Side-chain changes in a minibinder directed at Thermofilum MoaE

The binder covers a surface of the molybdenum cofactor biosynthesis protein MoaE from Thermofilum where strands, loops and helical segments bring aromatic and aliphatic side chains together with charged ones. It is a 70-residue minibinder that presents a helix and several strands to this surface. None of the designs was made or assayed, and all structures and binding outcomes are computed.

Target sequence: MAQKGFIRVGFVEKIEPAQLLGDFLGSLGREAGAVTIFTGRIKGNMEGKKVNSLVYEAAEPYSTQSLEKIAREELEKNGLLGIMIYHKKGEAFPGEPVLFIAVASVSRKEAVNGLYTVLERVKHEAYVWKLEKREDGDYWIIGDSKRVPRKER

Starting binder sequence: MKSKASEKAIEFLEDLKEAFGGNSKVIEESEKDGIKTIVYQFKDDDFSFRVTYFTDLSKDDDTAMNLKVQ

Predicted complex (target, then binder):
């Protein structure tokens, strides 16, 4: 009936994982016995080429709504007590965190399983797209690993 | 006049069509509350994904784009 869990999602200019984790832990009730987190981070090389940066684009309101949908569905489906999903928007450089996901539950099994399913859904269903700027050219990234060359214009 | 986001979204669609040999397929086209939605599907041997385009018809050239991998 009533929504039972804590949800915070959004697209932000900067991901600060330590601060987000602290905020998440501080928002949980006494029943939350397990917390899991994932932080996605820019790699500096791809296929032996230097990665200069990634540019993340979001289209609001649809992008945040897609994160909200994932969080609400997974919270209910897995009986979770809290979900946080923050994604970087704009240009990010190697070593920079770009995705922060936190999940809370009563026990560790739900926290681990919930983190995995939320992460997979964010990577495949969230309304965000990205351009990888490499030393050998620009590439659109689709899903986990598909790269499509960006034509010069 | 098109926005910078619209121009990048159009470039993305063009590059996808070229990369997949023009094998795009419109699998949904609808309009609700002044927003036109078009869903394109792209496929190759082992990979399939959809791209959704939103156009605010009141502004005529604002296109929002997202990626949804199936």
């Amino acid at each position: 009936m009533a929504q039972k869990g804590f949800i915070r999602v959004g697209f932000v200019e900067k991901i600060e994982p330590a601060q987000l984790l602290g905020d998440f832990l501080g928002s949980l009730g006494r029943e939350a016995g397990a917390v899991t987190i994932f932080t996605g981070r820019i790699k500096g090389n791809m296929e032996g080429k230097k990665v200069n940066s990634l540019v993340y684009e979001a289209a609001e309101p649809y992008s945040t709504q897609s994160l909200e949908k994932i969080a609400r569905e997974e919270l209910e489906k897995n009986g979770l007590l809290g979900i946080m999903i923050y994604h970087k928007k704009g240009e990010a450089f190697p070593g920079e965190p770009v995705l922060f996901i936190a999940v809370a539950s009563v026990s560790r099994k739900e926290a681990v399983n919930g983190l995995y399913t939320v992460l997979e859904r964010v990577k495949h269903e969230a309304y965000v797209w990205k351009l990888e700027k490499r030393e050998d050219g620009d590439y659109w990234i689709i899903g986990d690993s598909k790269r499509v060359p960006r034509k010069e214009r | 006049m098109k926005s910078k986001a619209s121009e990048k979204a159009i470039e993305f669609l063009e590059d996808l069509k070229e990369a997949f040999g023009g094998n795009s397929k419109v699998i949904e086209e609808s309009e609700k509350d002044g927003i036109k939605t078009i869903v394109y599907q792209f496929k190759d041997d082992d990979f399939s994904f959809r791209v959704t385009y939103f156009t605010d018809l009141s502004k005529d050239d604002d296109t929002a784009m997202n990626l949804k991998v199936q």

Every change is in the binder. Each variant is built on the best design so far, and its changes are carried forward only if predicted binding improves.

The first variant is E11Q/A64I. Binder E11 forms a salt bridge with target R150 and rests against R153, while A64 contacts target Y62. With both changes applied, predicted binding is reduced. Q11 lies against target W140 and R150 and hydrogen-bonds to the K151 backbone, and I64 only grazes A59 and W129. Either the lost charge pair or the added bulk could be responsible.

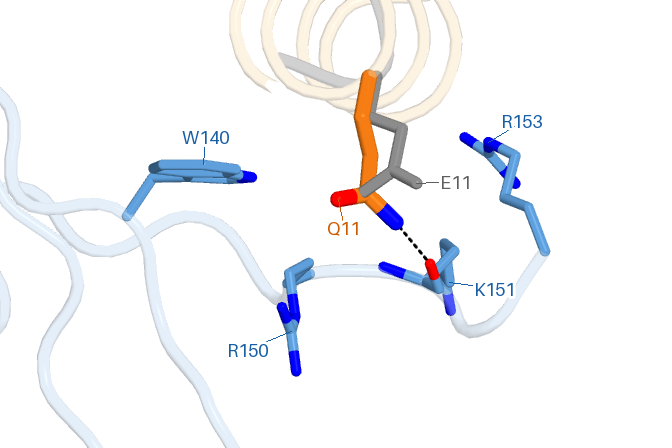
E11Q beside target W140, R150, K151 and R153, with the old side chain gray, the new one orange and target residues blue. Dashes in these pictures mark polar contacts in a single prediction; the discussion ignores those that don't recur across predictions.

D44E/L67H/K68L alters an aspartate paired with target K146, a leucine against I142 and a lysine brushing H124. Neither this variant nor the starting design is predicted to be the better binder. E44 keeps the salt bridge, H67 leaves target I142, and L68 contacts H124 with a hydrogen bond between backbones. Binder residues 64 to 66 lose aromatic contacts, so gains and losses may cancel.

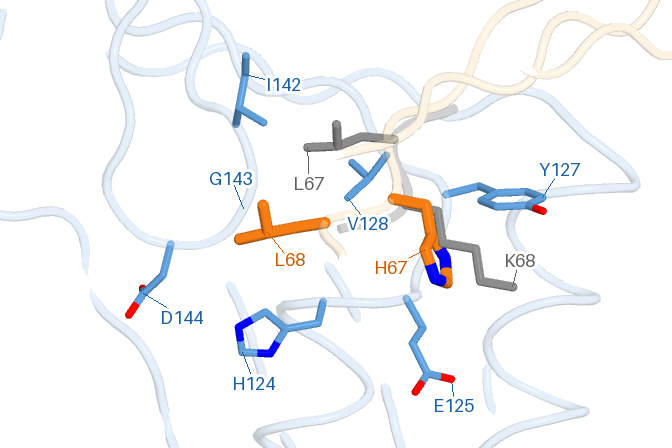
L67H and K68L near target H124, E125, Y127 and I142.

In D15Y/F54M, the original aspartate hydrogen-bonds to target W140 and the K151 backbone and pairs with R153, while the phenylalanine contacts Y62 and Y127. Predicted binding deteriorates sharply. The variant cannot be placed reliably on the target. Loss of the aspartate's polar network is a plausible cause, although the pair does not separate the two changes.

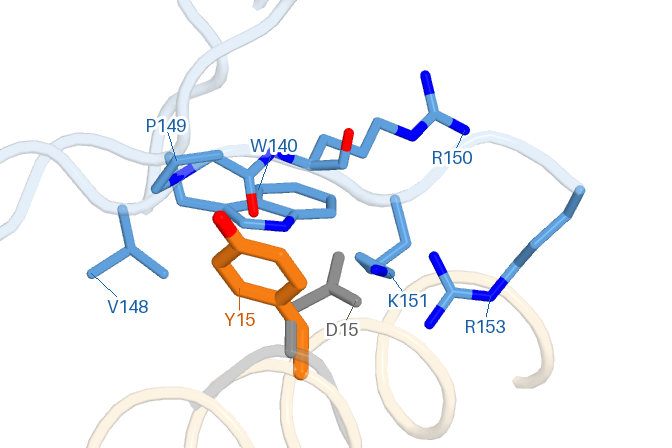
D15Y, overlaid on the earlier design's pose, with target W140, K151 and R153.

F47I/M65L replaces a phenylalanine against target I142 and K146 and a methionine against W129. The computed outcome is an improvement, and both changes are kept. I47 retains target K146, L65 only brushes A59, and binder A64, N66 and L67 lose packing. These contacts do not explain the gain.

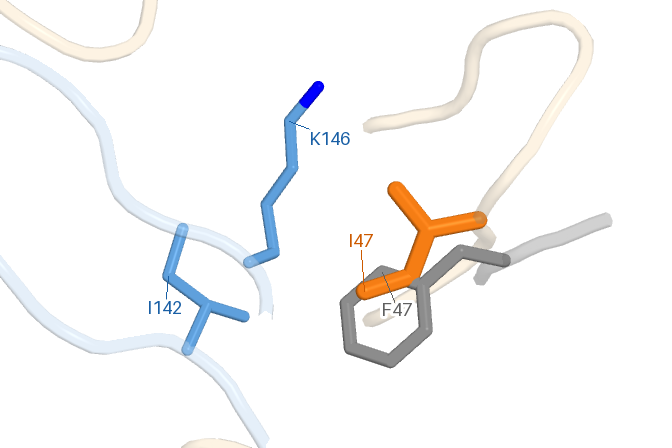
F47I with target I142 and K146.

Next comes F20Y/F54L/K68S, at residues that now touch target K146, Y62 and Y127, respectively. Relative to the best design so far, the changes are predicted to favor complex formation, and all three are retained. Y20 makes only glancing contact, L54 meets both target tyrosines, and S68 hydrogen-bonds to H124. Binder D56 also gains a hydrogen bond to target Y62. Smaller side chains at 54 and 68 may let the strands settle closer, but no single change can be credited.

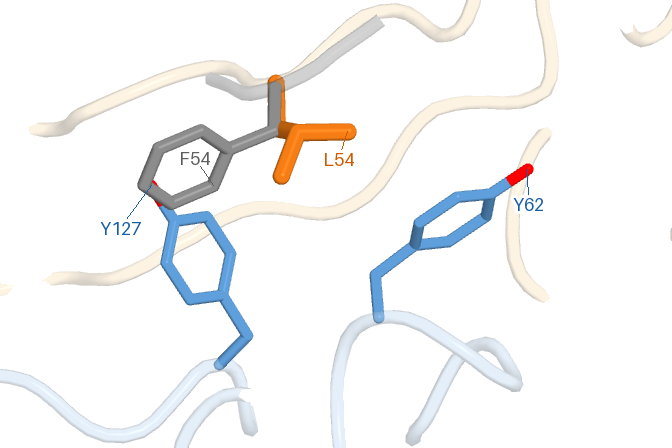
F54L with target Y62 and Y127, the old binder overlaid on the new pose.

A64Y changes an alanine that by now sits among target Y62, Y127 and W129. The predicted consequence is a large loss of binding. Y64 touches target A59 and Y62 but gives up Y127 and W129, suggesting that a ring cannot fit where the methyl group did.

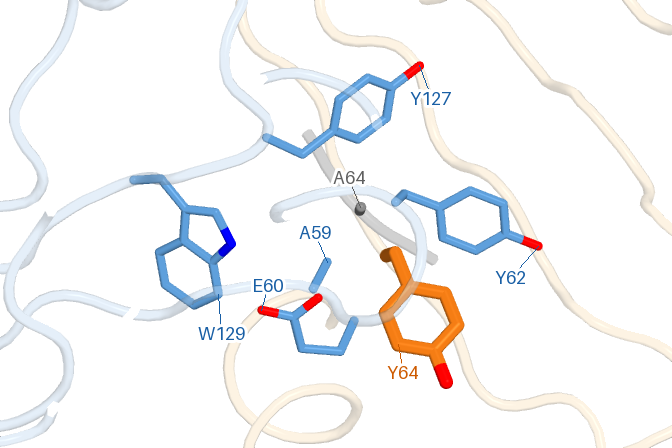
A64Y with target A59, Y62, Y127 and W129.

K8S/F12L lies in the helix, where the lysine contacts target E57 and the phenylalanine contacts W129, W140 and I142. With these changes applied, modelled binding is enhanced, and both are carried forward. S8 stays against target E57 and adds a hydrogen bond to W129, while L12 keeps both tryptophans. Together, the smaller residues may fit the helix more closely around the indole rings.

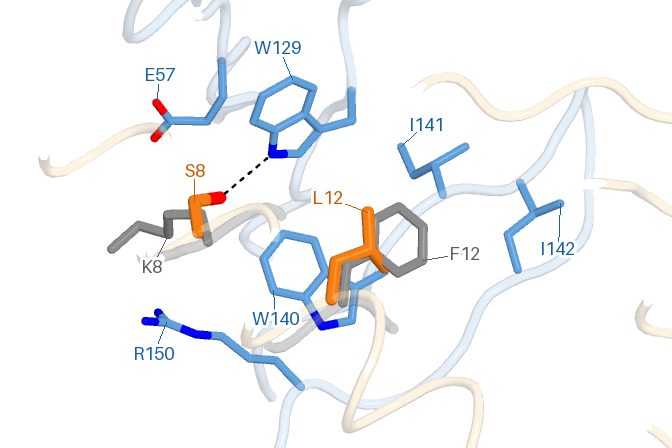
K8S and F12L with target E57, W129, W140 and I142.

D15Y is now made alone, with the aspartate still engaging target W140, K151 and R153. Of the two designs, the best so far is by a wide margin the better predicted binder. No dependable binding arrangement emerges for the variant. This change is thus sufficient for a large loss, probably because tyrosine lacks the charge and compact shape needed to join these three partners.

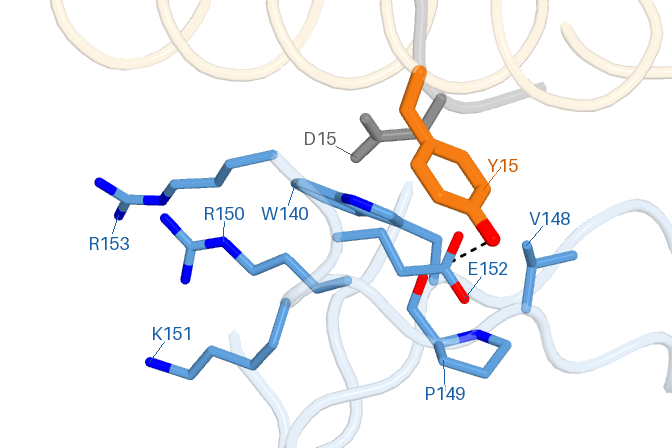
D15Y with target W140, R150, K151 and R153.

T63F replaces a threonine that only skims target A59 and W129. Computed binding deteriorates greatly. F63 rests on target A59 and Y62, but binder D56 loses its packing on Y62 and S68 loses its hydrogen bond to H124. The ring seems to make its contacts by displacing existing ones.

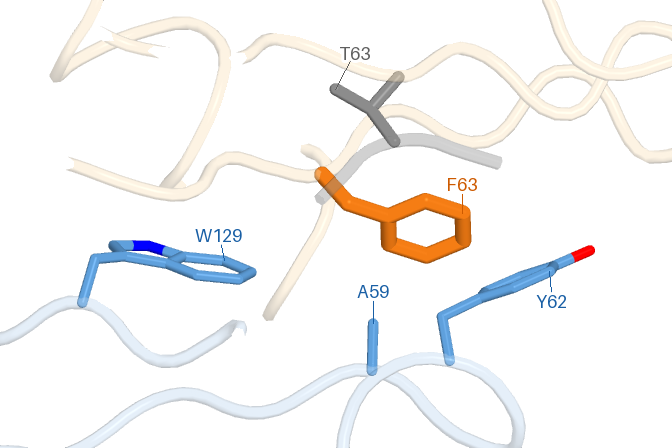
T63F with target A59, Y62 and W129.

L12D changes the leucine lying against target W129 and W140. The predicted outcome is a large loss, and the variant has no reliably modelled position. Burying a carboxylate against two tryptophans would probably strip it of water without offering a compensating charge.

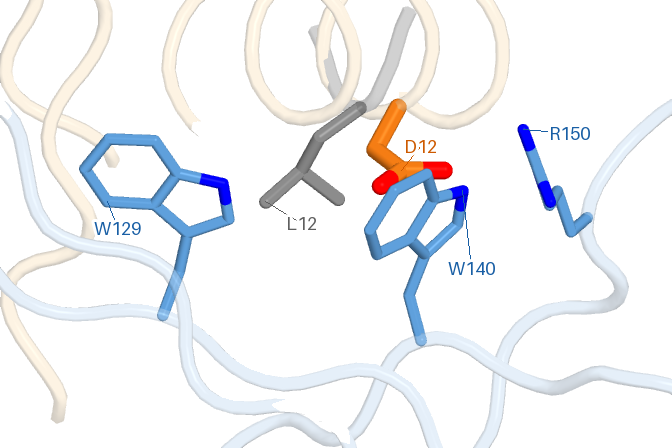
L12D, overlaid on the earlier design's pose, with target W129, W140 and R150.

L12Y/N66L changes the same leucine along with an asparagine that hydrogen-bonds to the backbone of target H124 and A126. The pair is predicted to strongly disfavor complex formation. Y12 keeps both tryptophans and adds a hydrogen bond to the target I141 backbone, whereas L66 barely reaches A126 and Y127. Loss of the asparagine's hydrogen bonds is the likelier cause, though it is not isolated.

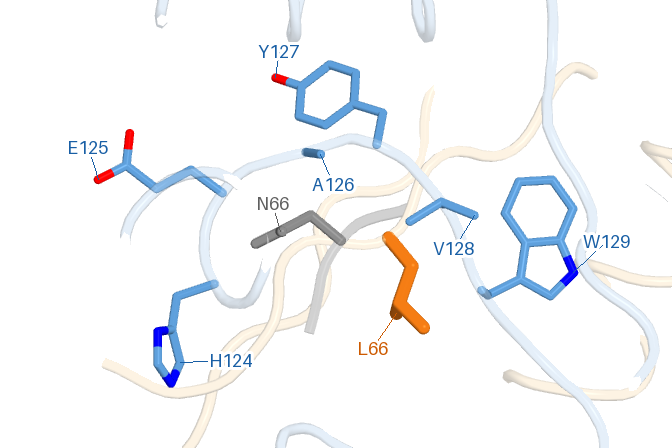
N66L with target H124, E125, A126 and Y127.

In T52E/V69Y, the threonine lightly touches target Y127 and the valine contacts I142. The changes make essentially no difference to predicted binding. E52 hydrogen-bonds to target Y127, and Y69 lies against H124 and G143. These additions may be offset by the loss of the valine's contact and of the hydrogen bond from binder D56 to target Y62.

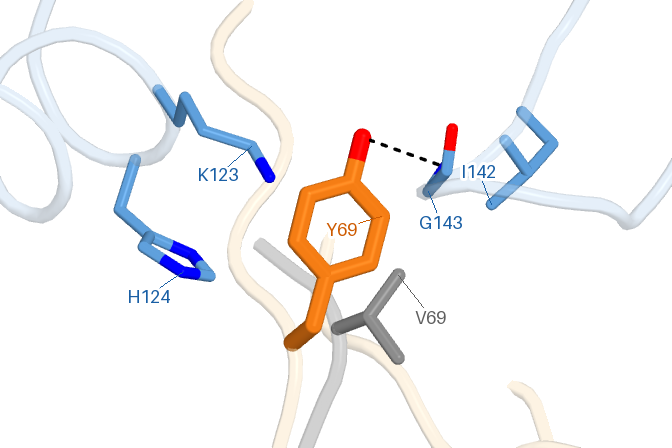
V69Y with target K123, H124, I142 and G143.

L54Y/L67Y replaces one leucine against target Y62 and Y127 and another against I142. With both applied, expected binding is greatly reduced. Y54 keeps only target Y127, Y67 spreads over H124, I142 and G143, and binder I47 leaves target K146. The larger rings may disturb how the strands sit.

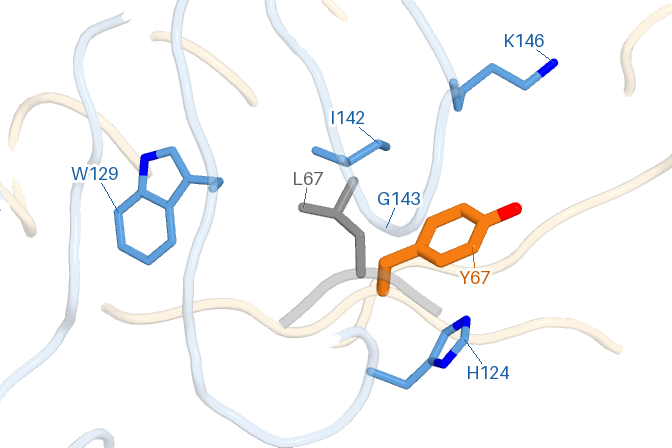
L67Y with target H124, I142, G143 and K146.

E11W/A64K changes a glutamate paired with target R150 and R153, and the alanine among Y62, Y127 and W129. The best design so far remains much the better predicted binder. W11 contacts target R153 and makes a backbone hydrogen bond, but both salt bridges vanish. K64 lies against target A59 and Y62 as Y64 did, so crowding and lost charge pairing may both contribute.

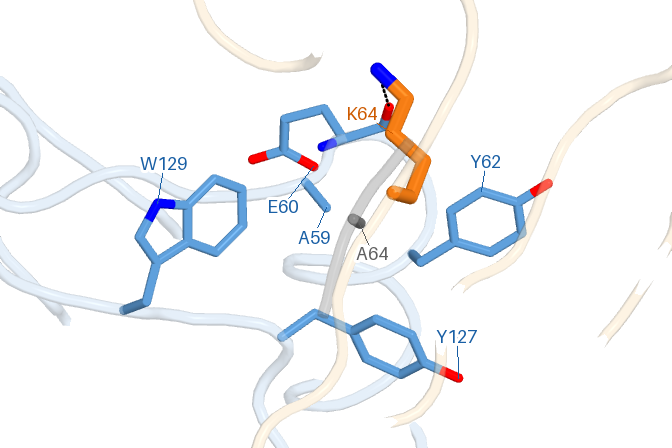
A64K with target A59, Y62, Y127 and W129.

K59F/A64Y combines a change at that alanine with one at a loop lysine that grazes target P61 and Y62. Predicted binding deteriorates steeply. F59 finds no lasting contact, and Y64 again loses target Y127 and W129. The result resembles A64Y alone, consistent with limited room at this position.

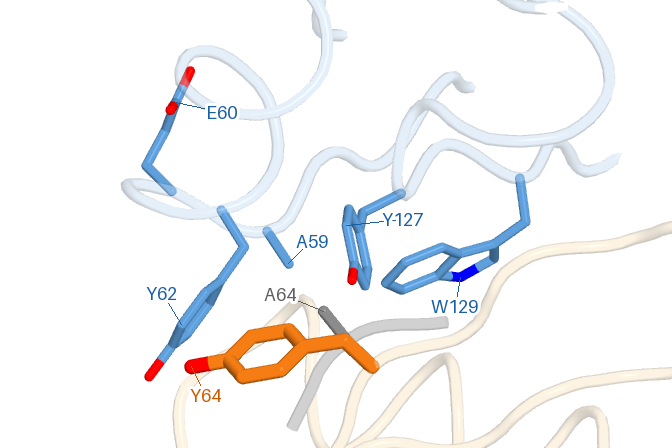
A64Y in the K59F/A64Y variant, with target A59, Y62, Y127 and W129.

D62E lengthens a binder aspartate that rests against target Y62. The computed outcome is an improvement, and the change is kept. E62 touches the same tyrosine, and binder T52 gains packing on target Y127. The extra methylene may ease the fit of the strands while preserving the charge.

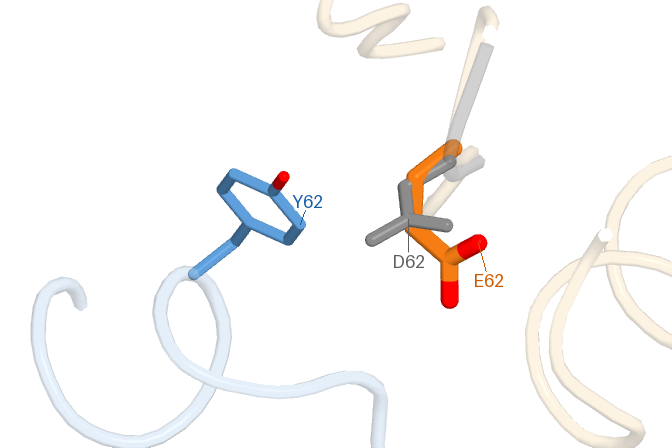
Binder D62E with target Y62.

S24A/L67I changes a serine with no persistent target contact and a leucine now touching target W129 and I142. The pair is predicted to leave complex formation about the same. A24 stays clear of the target and I67 keeps only I142, suggesting that the W129 contact from this position is dispensable.

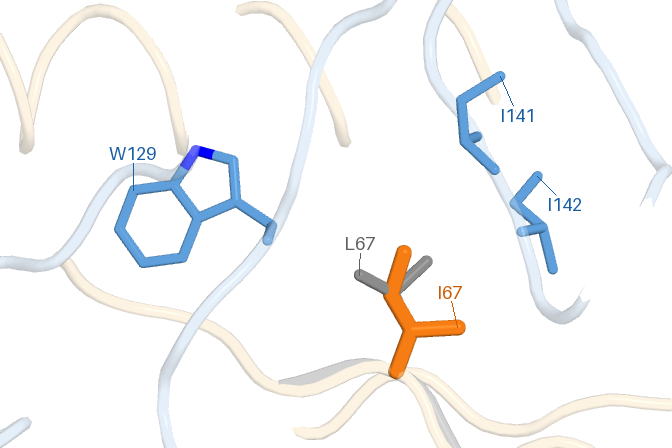
L67I with target W129, I141 and I142.

The best design overall carries K8S/F12L/F20Y/F47I/F54L/D62E/M65L/K68S. It is predicted to bind far better than the starting design, and its interface is modelled with confidence.

Final binder sequence: MKSKASESAIELLEDLKEAYGGNSKVIEESEKDGIKTIVYQFKDDDISFRVTYLTDLSKDDETALNLSVQ

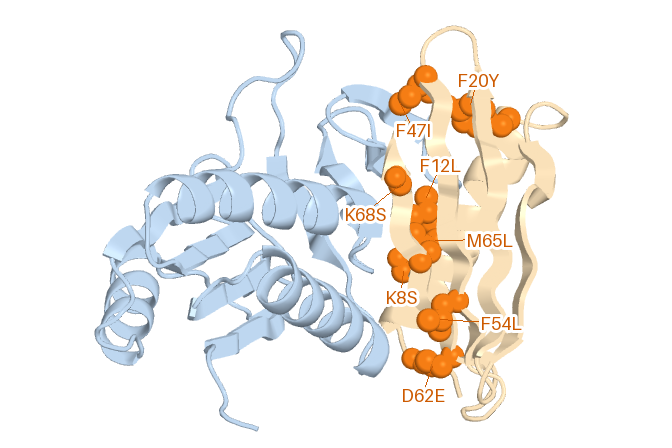
The whole final complex, with the target pale blue, the binder pale orange and side chains that differ from the start shown as orange spheres.

On the binder's helix, the predictions favor a hydrophobic residue such as leucine at 12 against target W129 and W140, together with serine at 8 hydrogen-bonding to W129. Acidic residues at 11, 14, 15 and 18 meet the target's basic R150, K151 and R153, with the clearest evidence for aspartate at 15. On the strands, they favor alanine at 64, leucine at 54 and glutamate at 62 around the target tyrosines, and leucine or isoleucine at 67 against I142. Asparagine at 66 and serine at 68 supply hydrogen bonds around target H124. Several of these preferences rest on changes made together. The predictions argue against aspartate at 12, tyrosine at 15 and bulky side chains at 63 or 64, and, less directly, against removing the charge at 11 or the amide at 66, or placing tyrosines at both 54 and 67.